# A nanobody on the helical face of a TetR/AcrR regulator

The surface covered by this nanobody was a set of neighbouring helices on a TetR/AcrR family transcriptional regulator from Alphaproteobacteria. It mixed small and hydrophobic side chains with exposed polar and charged ones, and the starting binder met it mainly through its CDR2 and CDR3 loops.

Target sequence: MTRKLAKSAISQKRVLDAAAKIFRDYGYAGTTMRTIADEANLKAGSIYYHYKSKDELISAVLDIGMHAVLDTVNSALAALPADADVRLRIETAIRAHLSAIIDIGDYTLATRRVIGQVPEAIRAQNMRLRDSYASLWQAILVDAQKRGEFRADANITLSRLFILGALNWTVEWFKPGGRTIDEVAHEFAAVVLDGLGKPDSAKPKAAPAKARATPRITV

Starting nanobody: QVQLQESGGGLVQSGGSLRLSCAASRNISSFNSVGWYRQAPGNQRELVASIYSNGSTLYVDSVKGRFTISRDIAENTVYLQMNSLNPEDTAVYYCKGFRRRRKIFLLYWGKGTQVTVSS

Predicted structure:
Amino acid sequence: MTRKLAKSAISQKRVLDAAAKIFRDYGYAGTTMRTIADEANLKAGSIYYHYKSKDELISAVLDIGMHAVLDTVNSALAALPADADVRLRIETAIRAHLSAIIDIGDYTLATRRVIGQVPEAIRAQNMRLRDSYASLWQAILVDAQKRGEFRADANITLSRLFILGALNWTVEWFKPGGRTIDEVAHEFAAVVLDGLGKPDSAKPKAAPAKARATPRITV
Amino acid sequence: QVQLQESGGGLVQSGGSLRLSCAASRNISSFNSVGWYRQAPGNQRELVASIYSNGSTLYVDSVKGRFTISRDIAENTVYLQMNSLNPEDTAVYYCKGFRRRRKIFLLYWGKGTQVTVSS
């Protein structure tokens, strides 16, 4: 690759990172090509070399945000053994999702700030990517239900919305030096699969015939 | 440093097939994903299909069952086999590479190849 192409790729990354930060902080209407160029520490002409408009830039920022999550989750799931159980698959998908949104923090936050503000064509393109990702999660949860891991009456669509909402909000409260992504993913998977209720908090079940007394010891 | 070069576009009649190629200037295993996008005149660029480093694939609904994305690691090339083409598939097709290294995310775009499907 020529020196000019390598320098262009570095400059493109600076523009994108600056755009994510500025869109995050000022929203769609509050962002101009000039404010992005200033944040990137580039002259305005340099930014137009890479992107011809604010709309082209925000479209790229949204694409990076969605592809980072989708690519990371698909790659992590495909690395699992073919016979991985439901618990491992769900925890893996959660961990991968959290890892991606934290690593691209400004892109995630920019998306959250602007998605309701951008032109319909840009929103529609992003929604097609989001639908593809939602389908991935839908398939995971439907499969878990078919395998008997979830209640037959569980609403998979509402559960997916609940799970992704909780995962996506993590970008707002996750702090370096506190809990690790692994710890958060493990706990969230436990909530999804086990819930918060104690197994023994329910009313005692009516005893079956008194001959039954085989609690299994599980280590 | 990375260059993506599309080829295989052209004119084809409705119902026909084309195979697009996206040749990479470096090892395609270094990409987390390589995908195909298309842009018809007057429209925004839209996703068509992606293949991930682990070999898994993603298709948009409008092309499921008609298009197949694949890769040849030895040739550093990603393919899009397009069957049962119809005029709505007419567009410039772009190859996109996505590379992630921890907190560094890089997108690479090819120059595009024209696909025209006549009725």

All structures and binding outcomes here came from computer predictions, and none was measured. Residues are numbered sequentially along each chain, not by an antibody scheme. Mutations always belong to the binder, and the residues they touch belong to the target. Each variant was built on the current lead, initially the starting nanobody, and its mutations were kept only if it scored above that lead.

## The loops along the target's central helix

The first variant combined Phe31Asn, at a CDR1 position with no steady contact, and Leu58His, where the CDR2 leucine rested on Ser132. Predicted binding was reduced. The variant could not be placed confidently on the target, so neither mutation could be singled out.

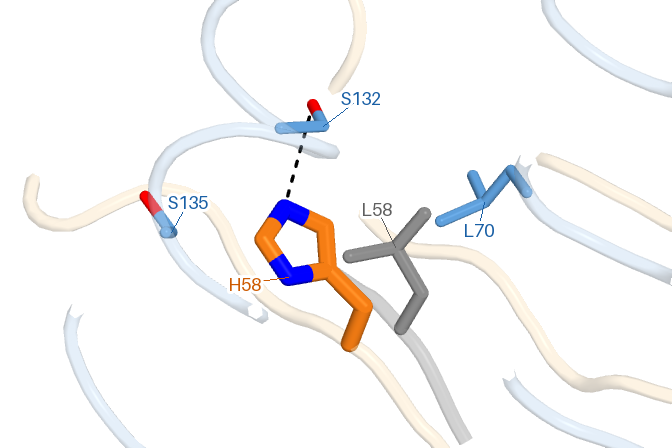
Leu58His near target Leu70, Ser132 and Ser135, with the old side chain gray, the new one orange and target residues blue. Here and below, any dashes link polar atoms that lie close in one sampled model; the discussion ignores those that don't recur across predictions.

Ser50His, Tyr52His, Phe98Tyr and Lys103His came next. In CDR2, Ser50 grazed His67 and Tyr52 lay across Leu70, Asp71 and Asn74; in CDR3, Phe98 covered His67, Ala68 and Asp71, and Lys103 touched target Asp103. The result was a predicted loss, with no reliable pose. Making both aromatic contacts more polar may have weakened their packing.

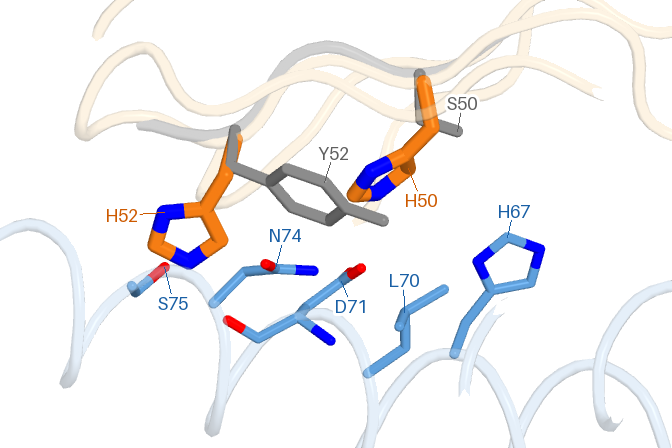
Tyr52His and Ser50His laid onto the earlier pose, near target His67, Leu70, Asp71 and Asn74.

Arg100Ile, Phe105His and Leu106Met all altered CDR3. Arg100 had a hydrogen bond to Thr72 and a salt bridge to Asp103, Phe105 packed against Ala68 and target Asp103 and Ile104, and Leu106 met Lys13. This variant scored below the current lead. Its placement was uncertain, but histidine was plausibly a poor substitute for phenylalanine on a partly nonpolar patch.

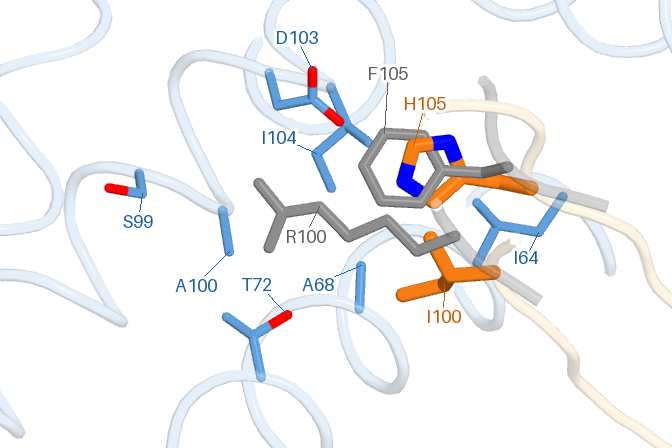
Phe105His and Arg100Ile beside target Ala68, Thr72, Asp103 and Ile104.

Asn32Ser and Ser53His changed residues that only brushed Ser75, and in Asn32's case Asp71. With them came Leu58Ala, over Ser132, and Phe98Tyr, on the His67 patch. The predicted effect was negative, and no dependable pose emerged. Both variants containing Tyr98 had now lost, though always alongside other mutations.

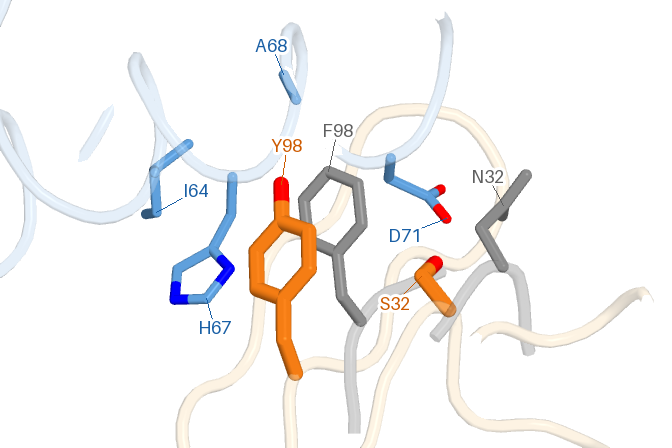
Phe98Tyr and Asn32Ser with target Ile64, His67, Ala68 and Asp71.

Tyr52Phe removed the hydroxyl from the ring over Leu70, while Arg100Ile and Phe105Pro replaced the CDR3 residues touching Asp103. Predicted binding fell, and the binder's position was unresolved. Proline both removes the aromatic ring and restricts the backbone, either of which could have disturbed the loop.

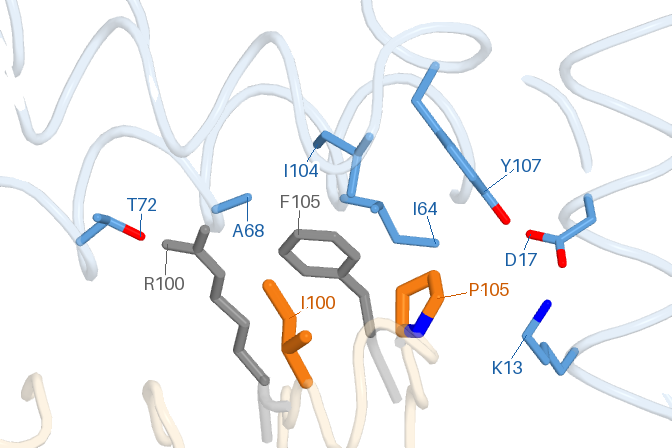
Phe105Pro and Arg100Ile near target Ile64, Ala68, Thr72 and Ile104.

Another variant carried Tyr52Ser, Asn54Ile, Leu58Met and Phe98Trp. Besides the contacts at Leu70, Ser132 and His67, this involved Asn54 in CDR2, which hydrogen-bonded to the Asn74 backbone and touched Ala78. The predicted loss was large. Without a trustworthy pose the cause remained open, although serine could hardly have covered the surface that tyrosine did.

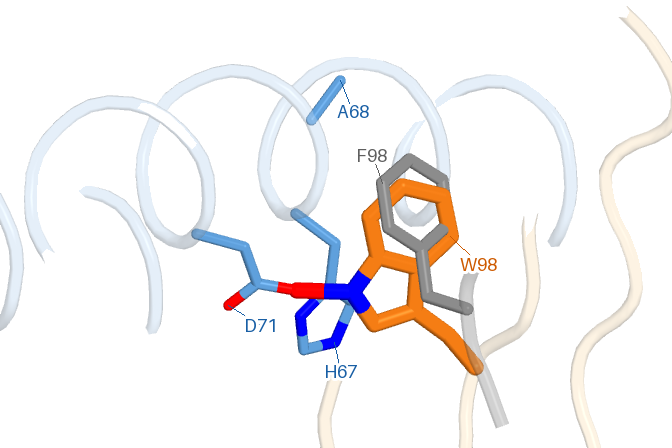
Phe98Trp beside target His67, Ala68 and Asp71.

## The loops around target Asp71 and Asn74

Phe31Asn was then paired with Asn54Phe, changing a residue with no steady contact and the one bonded to the Asn74 backbone. The pair scored below the current lead and gave no convincing pose. Phenylalanine's side chain cannot make that hydrogen bond, and here it apparently gained too little in exchange.

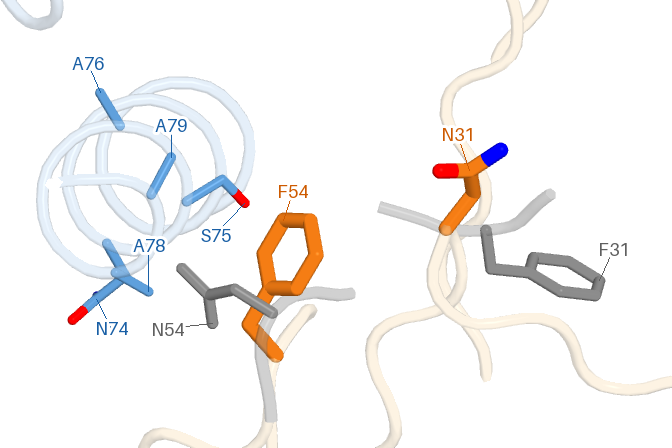
Asn54Phe and Phe31Asn near target Asn74, Ser75 and Ala78.

Tyr52Ser returned with Ile104Pro, Leu106Gly and Leu107Glu. The tyrosine had covered Leu70, binder Ile104 and Leu106 had leaned on Lys13, and Leu107 had rested on Ile64. Predicted binding dropped sharply, leaving no credible pose. Stripping so much hydrophobic surface from both loops was a likely cause, and both Ser52 variants had suffered large predicted losses.

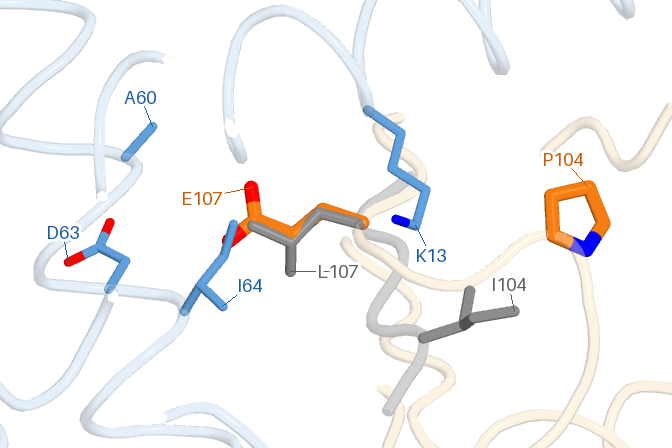
Leu107Glu and Ile104Pro laid onto the earlier pose, with target Lys13, Ala60, Asp63 and Ile64.

Ser53Tyr and Asn54Leu altered the CDR2 tip by Ser75 and Asn74, while Ile104Thr and Leu106Phe altered the contacts with Lys13. The predicted effect was negative. No pose was secure enough to show which loop was responsible.

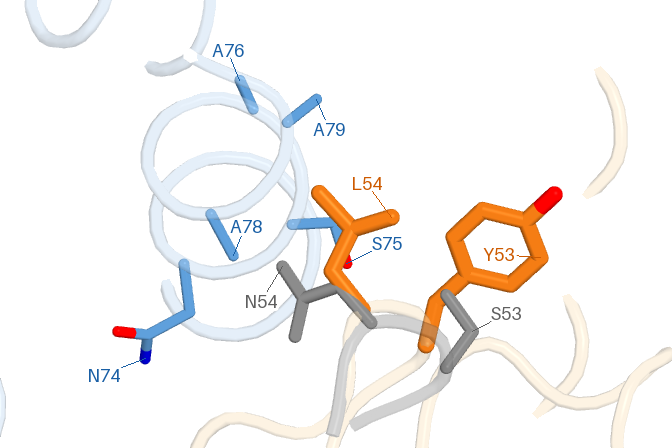
Asn54Leu and Ser53Tyr laid onto the earlier pose, near target Asn74, Ser75 and Ala78.

Tyr52Phe and Arg100Ile were also tried by themselves, changing the ring over Leu70 and the arginine bonded to Thr72 and Asp103. Predicted binding was reduced, again without a settled pose. The proline in the earlier combination was therefore not required for a loss; giving up the arginine's polar bonds may have been costly in this setting.

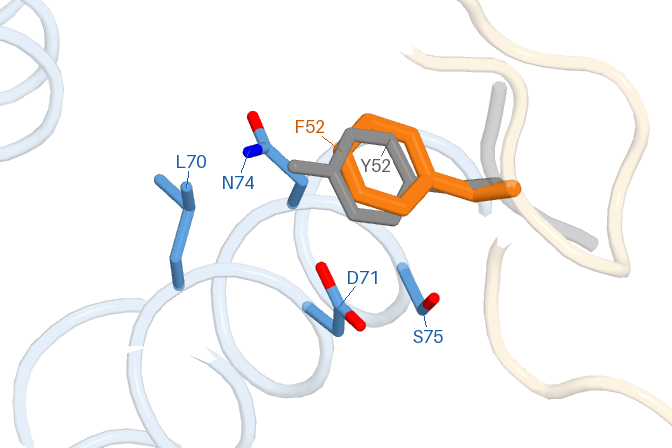
Tyr52Phe beside target Leu70, Asp71, Asn74 and Ser75.

Phe31Asn, Asn32Arg, Tyr52Phe and Asn54Phe came together next. Phe31 had no steady partner, Asn32 skimmed Asp71 and Ser75, and Tyr52 and Asn54 both met Asn74. This gave a predicted gain, and the variant became the current lead.

Arg32 formed a salt bridge with Asp71, Phe52 packed on Leu70, and Phe54 lay against Asn74, while Asn31 still had no steady contact. Asp71 also gained bonds from Ser53 and Arg100 but lost its bond from Ser33, and the binder's Glu46 and Lys96 lost their bonds to Arg128 and His67. Since the other mutations had all appeared in losing variants, the arginine's charge pairing was an attractive explanation, but it was never tested alone.

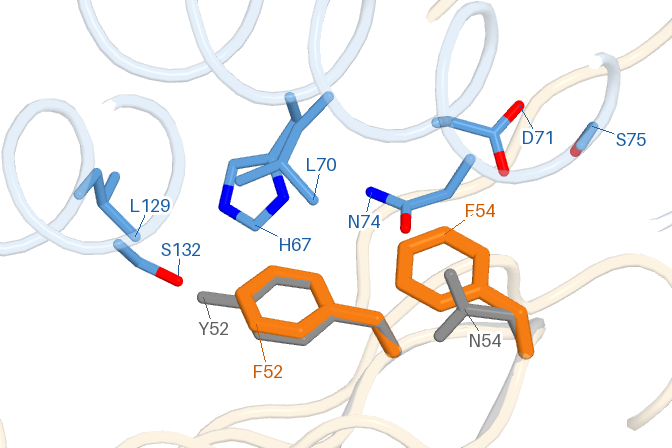
Tyr52Phe and Asn54Phe near target Leu70, Asp71 and Asn74, with the old binder laid onto the new pose.

## CDR2 between target Asp71 and Ser132

Ser56Tyr enlarged a CDR2 residue with no steady contact, and Arg100Ile removed an arginine now bonded to Asp71 and Thr72. The variant scored far below the current lead and could not be positioned with confidence. Losing part of the network around Asp71 may have mattered.

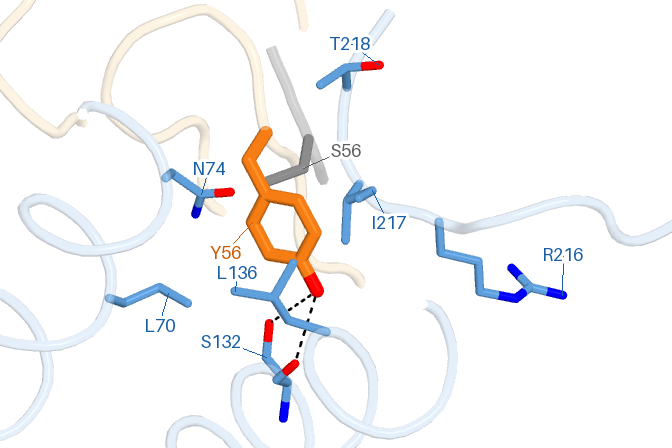
Ser56Tyr with target Leu70, Asn74, Ser132 and Leu136.

Ser53Arg replaced the serine hydrogen-bonded to Asp71, and Lys103Leu removed a salt bridge to target Asp103. A large predicted loss followed, with no firm pose. Each mutation disturbed a bond to an aspartate, and a long arginine may have fitted poorly beside Arg32 and Arg100.

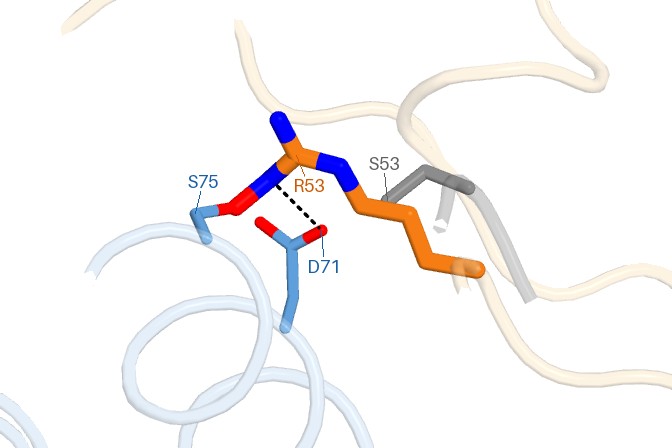
Ser53Arg near target Asp71 and Ser75.

Ser53Val, Ser56Tyr and Leu58His all lay in CDR2, where Ser53 bonded to Asp71, Ser56 had no steady partner and Leu58 touched Ser132. Predicted binding was greatly improved, and all three mutations were carried forward.

The binder shifted on the target. Val53 packed against Asn74, Leu77 and Ala78 and made a backbone hydrogen bond to Asn74. Tyr56 covered Leu136 and Ala139, while His58 lay along Asp131, Ser132 and Ser135, hydrogen-bonding to the last. The binder's Asn31 gained a backbone bond to Asn74, and its Ser50 and Phe52 reached Ser132; Arg100 let go of Asp71 and Thr72.

CDR2 now spanned two helices, probably burying more hydrophobic surface. Tyr56 and His58 had each appeared in a losing variant, so their value seemed to depend on the surrounding residues and pose.

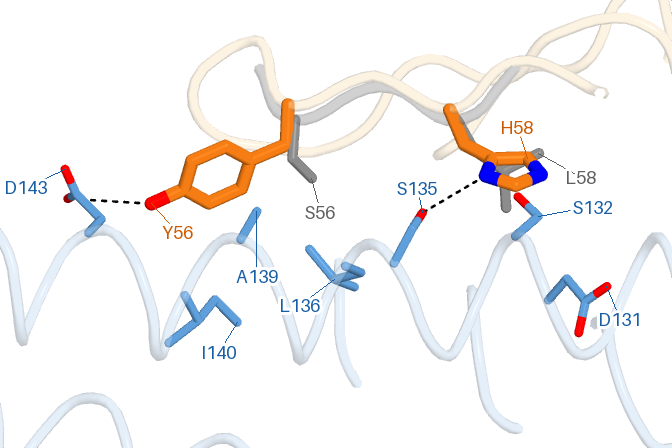
Leu58His and Ser56Tyr near target Ser132, Ser135, Leu136 and Ala139, with the old binder laid onto the new pose.

Thr57Ala shortened a CDR2 residue that just reached Ser135, and Arg101Val changed a CDR3 residue with no steady contact. The predicted effect was positive, making this the current lead. Neither new side chain touched the target steadily, so contacts did not explain the gain.

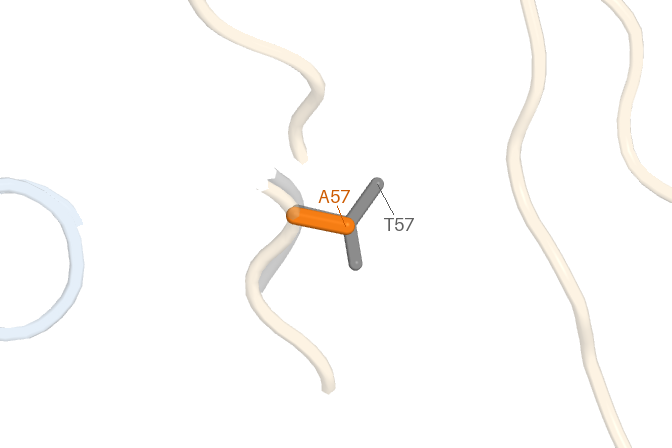
Thr57Ala, with no target residue close enough to be drawn.

## CDR3 and the rim of the interface

Ser30Arg altered a CDR1 position without steady contacts, and Arg100Ile removed a salt bridge to Asp103. The variant scored above the current lead and replaced it. Ile100 packed on Ala68, binder Ile104 gained contacts with Ile10 and Lys13, and Phe105 reached Lys13, although Leu107 loosened from His67. Arg30 found no steady partner.

Arg100Ile had been part of a loss in every earlier attempt. Once the shift had separated the arginine from Asp71 and Thr72, it may have become cheaper to replace, though Ser30Arg could also have contributed.

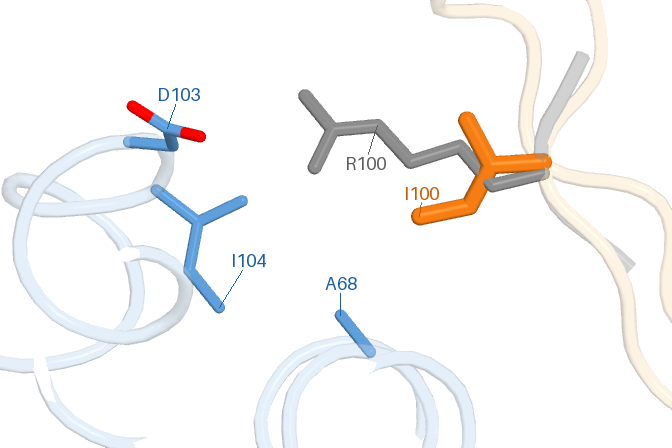
Arg100Ile beside target Ala68, Asp103 and Ile104.

Ser33Asp, Phe52Lys and Leu107Met followed. Ser33 in CDR1 lightly touched Leu70 and Asn74, Phe52 sat among Leu70, Ser132 and Leu136, and Leu107 grazed Asp63 and His67. Predicted binding was strongly reduced, and no clear pose remained. Putting a charged lysine between leucines was probably unfavorable, as might have been an aspartate near Asp71.

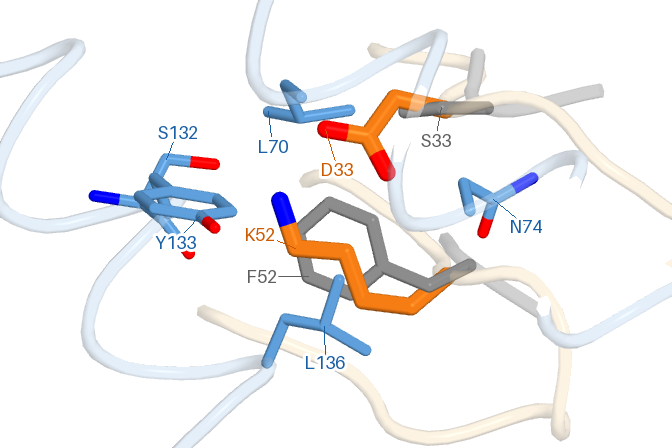
Phe52Lys and Ser33Asp laid onto the earlier pose, with target Leu70, Asn74, Ser132 and Leu136.

Phe54Leu and Ile104Val trimmed two hydrophobic side chains. Phe54 had packed on Leu77 and Arg89, and binder Ile104 on Ala9, Ile10 and Lys13. The outcome was a predicted loss. Leu54 only brushed Arg89 and Val104 kept just Ala9, suggesting that the smaller residues fell short of the surfaces at either end of the interface.

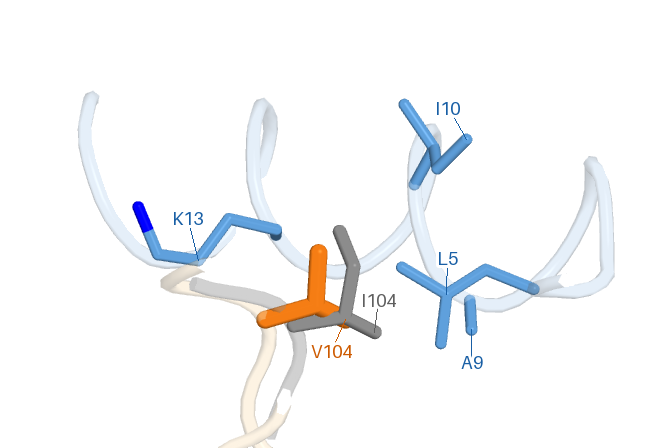
Ile104Val near target Leu5, Ala9, Ile10 and Lys13.

## What the predictions favor on this surface

The best design was the lead reached with Ser30Arg and Arg100Ile. It also carried Phe31Asn, Asn32Arg, Tyr52Phe, Ser53Val, Asn54Phe, Ser56Tyr, Thr57Ala, Leu58His and Arg101Val. Its interface was modelled with confidence, and its predicted binding was far above that of the start.

Final nanobody: QVQLQESGGGLVQSGGSLRLSCAASRNISRNRSVGWYRQAPGNQRELVASIFVFGYAHYVDSVKGRFTISRDIAENTVYLQMNSLNPEDTAVYYCKGFRIVRKIFLLYWGKGTQVTVSS

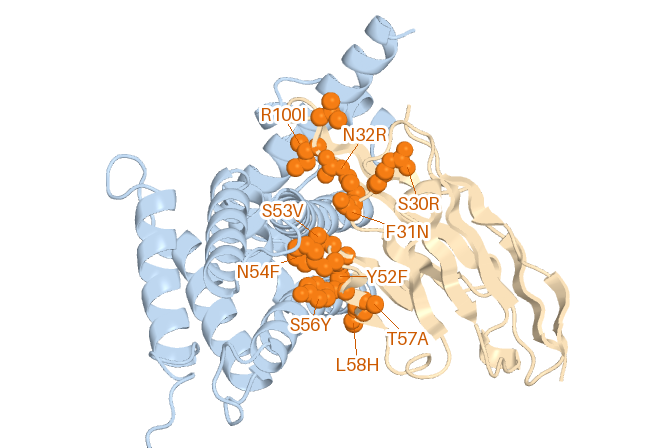
The final complex, with the target pale blue, the binder pale orange and side chains that differ from the start as orange spheres.

The predictions favored a hydrophobic CDR2 bridging two helices: an aromatic ring at binder position 52 against Leu70 and Leu136, a compact branched residue at 53 against Leu77 and Ala78, and a large ring at 54 reaching Arg89. Tyr56 suited the patch formed by Leu136, Ala139 and Ile140, where it also hydrogen-bonded to Asp143.

Polar partners accompanied this packing. Binder Arg32 paired with Asp71, Lys96 with Asp63 and His67, Ser50 with Ser132, and His58 with Ser135. In CDR3, the favored design kept Phe98 over His67 and Ala68, Ile104 against Ile10 and Lys13, and Phe105 against Ile64 and Tyr107. Isoleucine at 100 was favored only after the pose had shifted.

The changes to avoid, by these predictions, were small polar or charged residues at binder position 52, replacement of Phe98 or Phe105, and trimming positions 54 and 104 together. Because every variant combined mutations, these preferences applied most securely to the combinations and pose in which they appeared.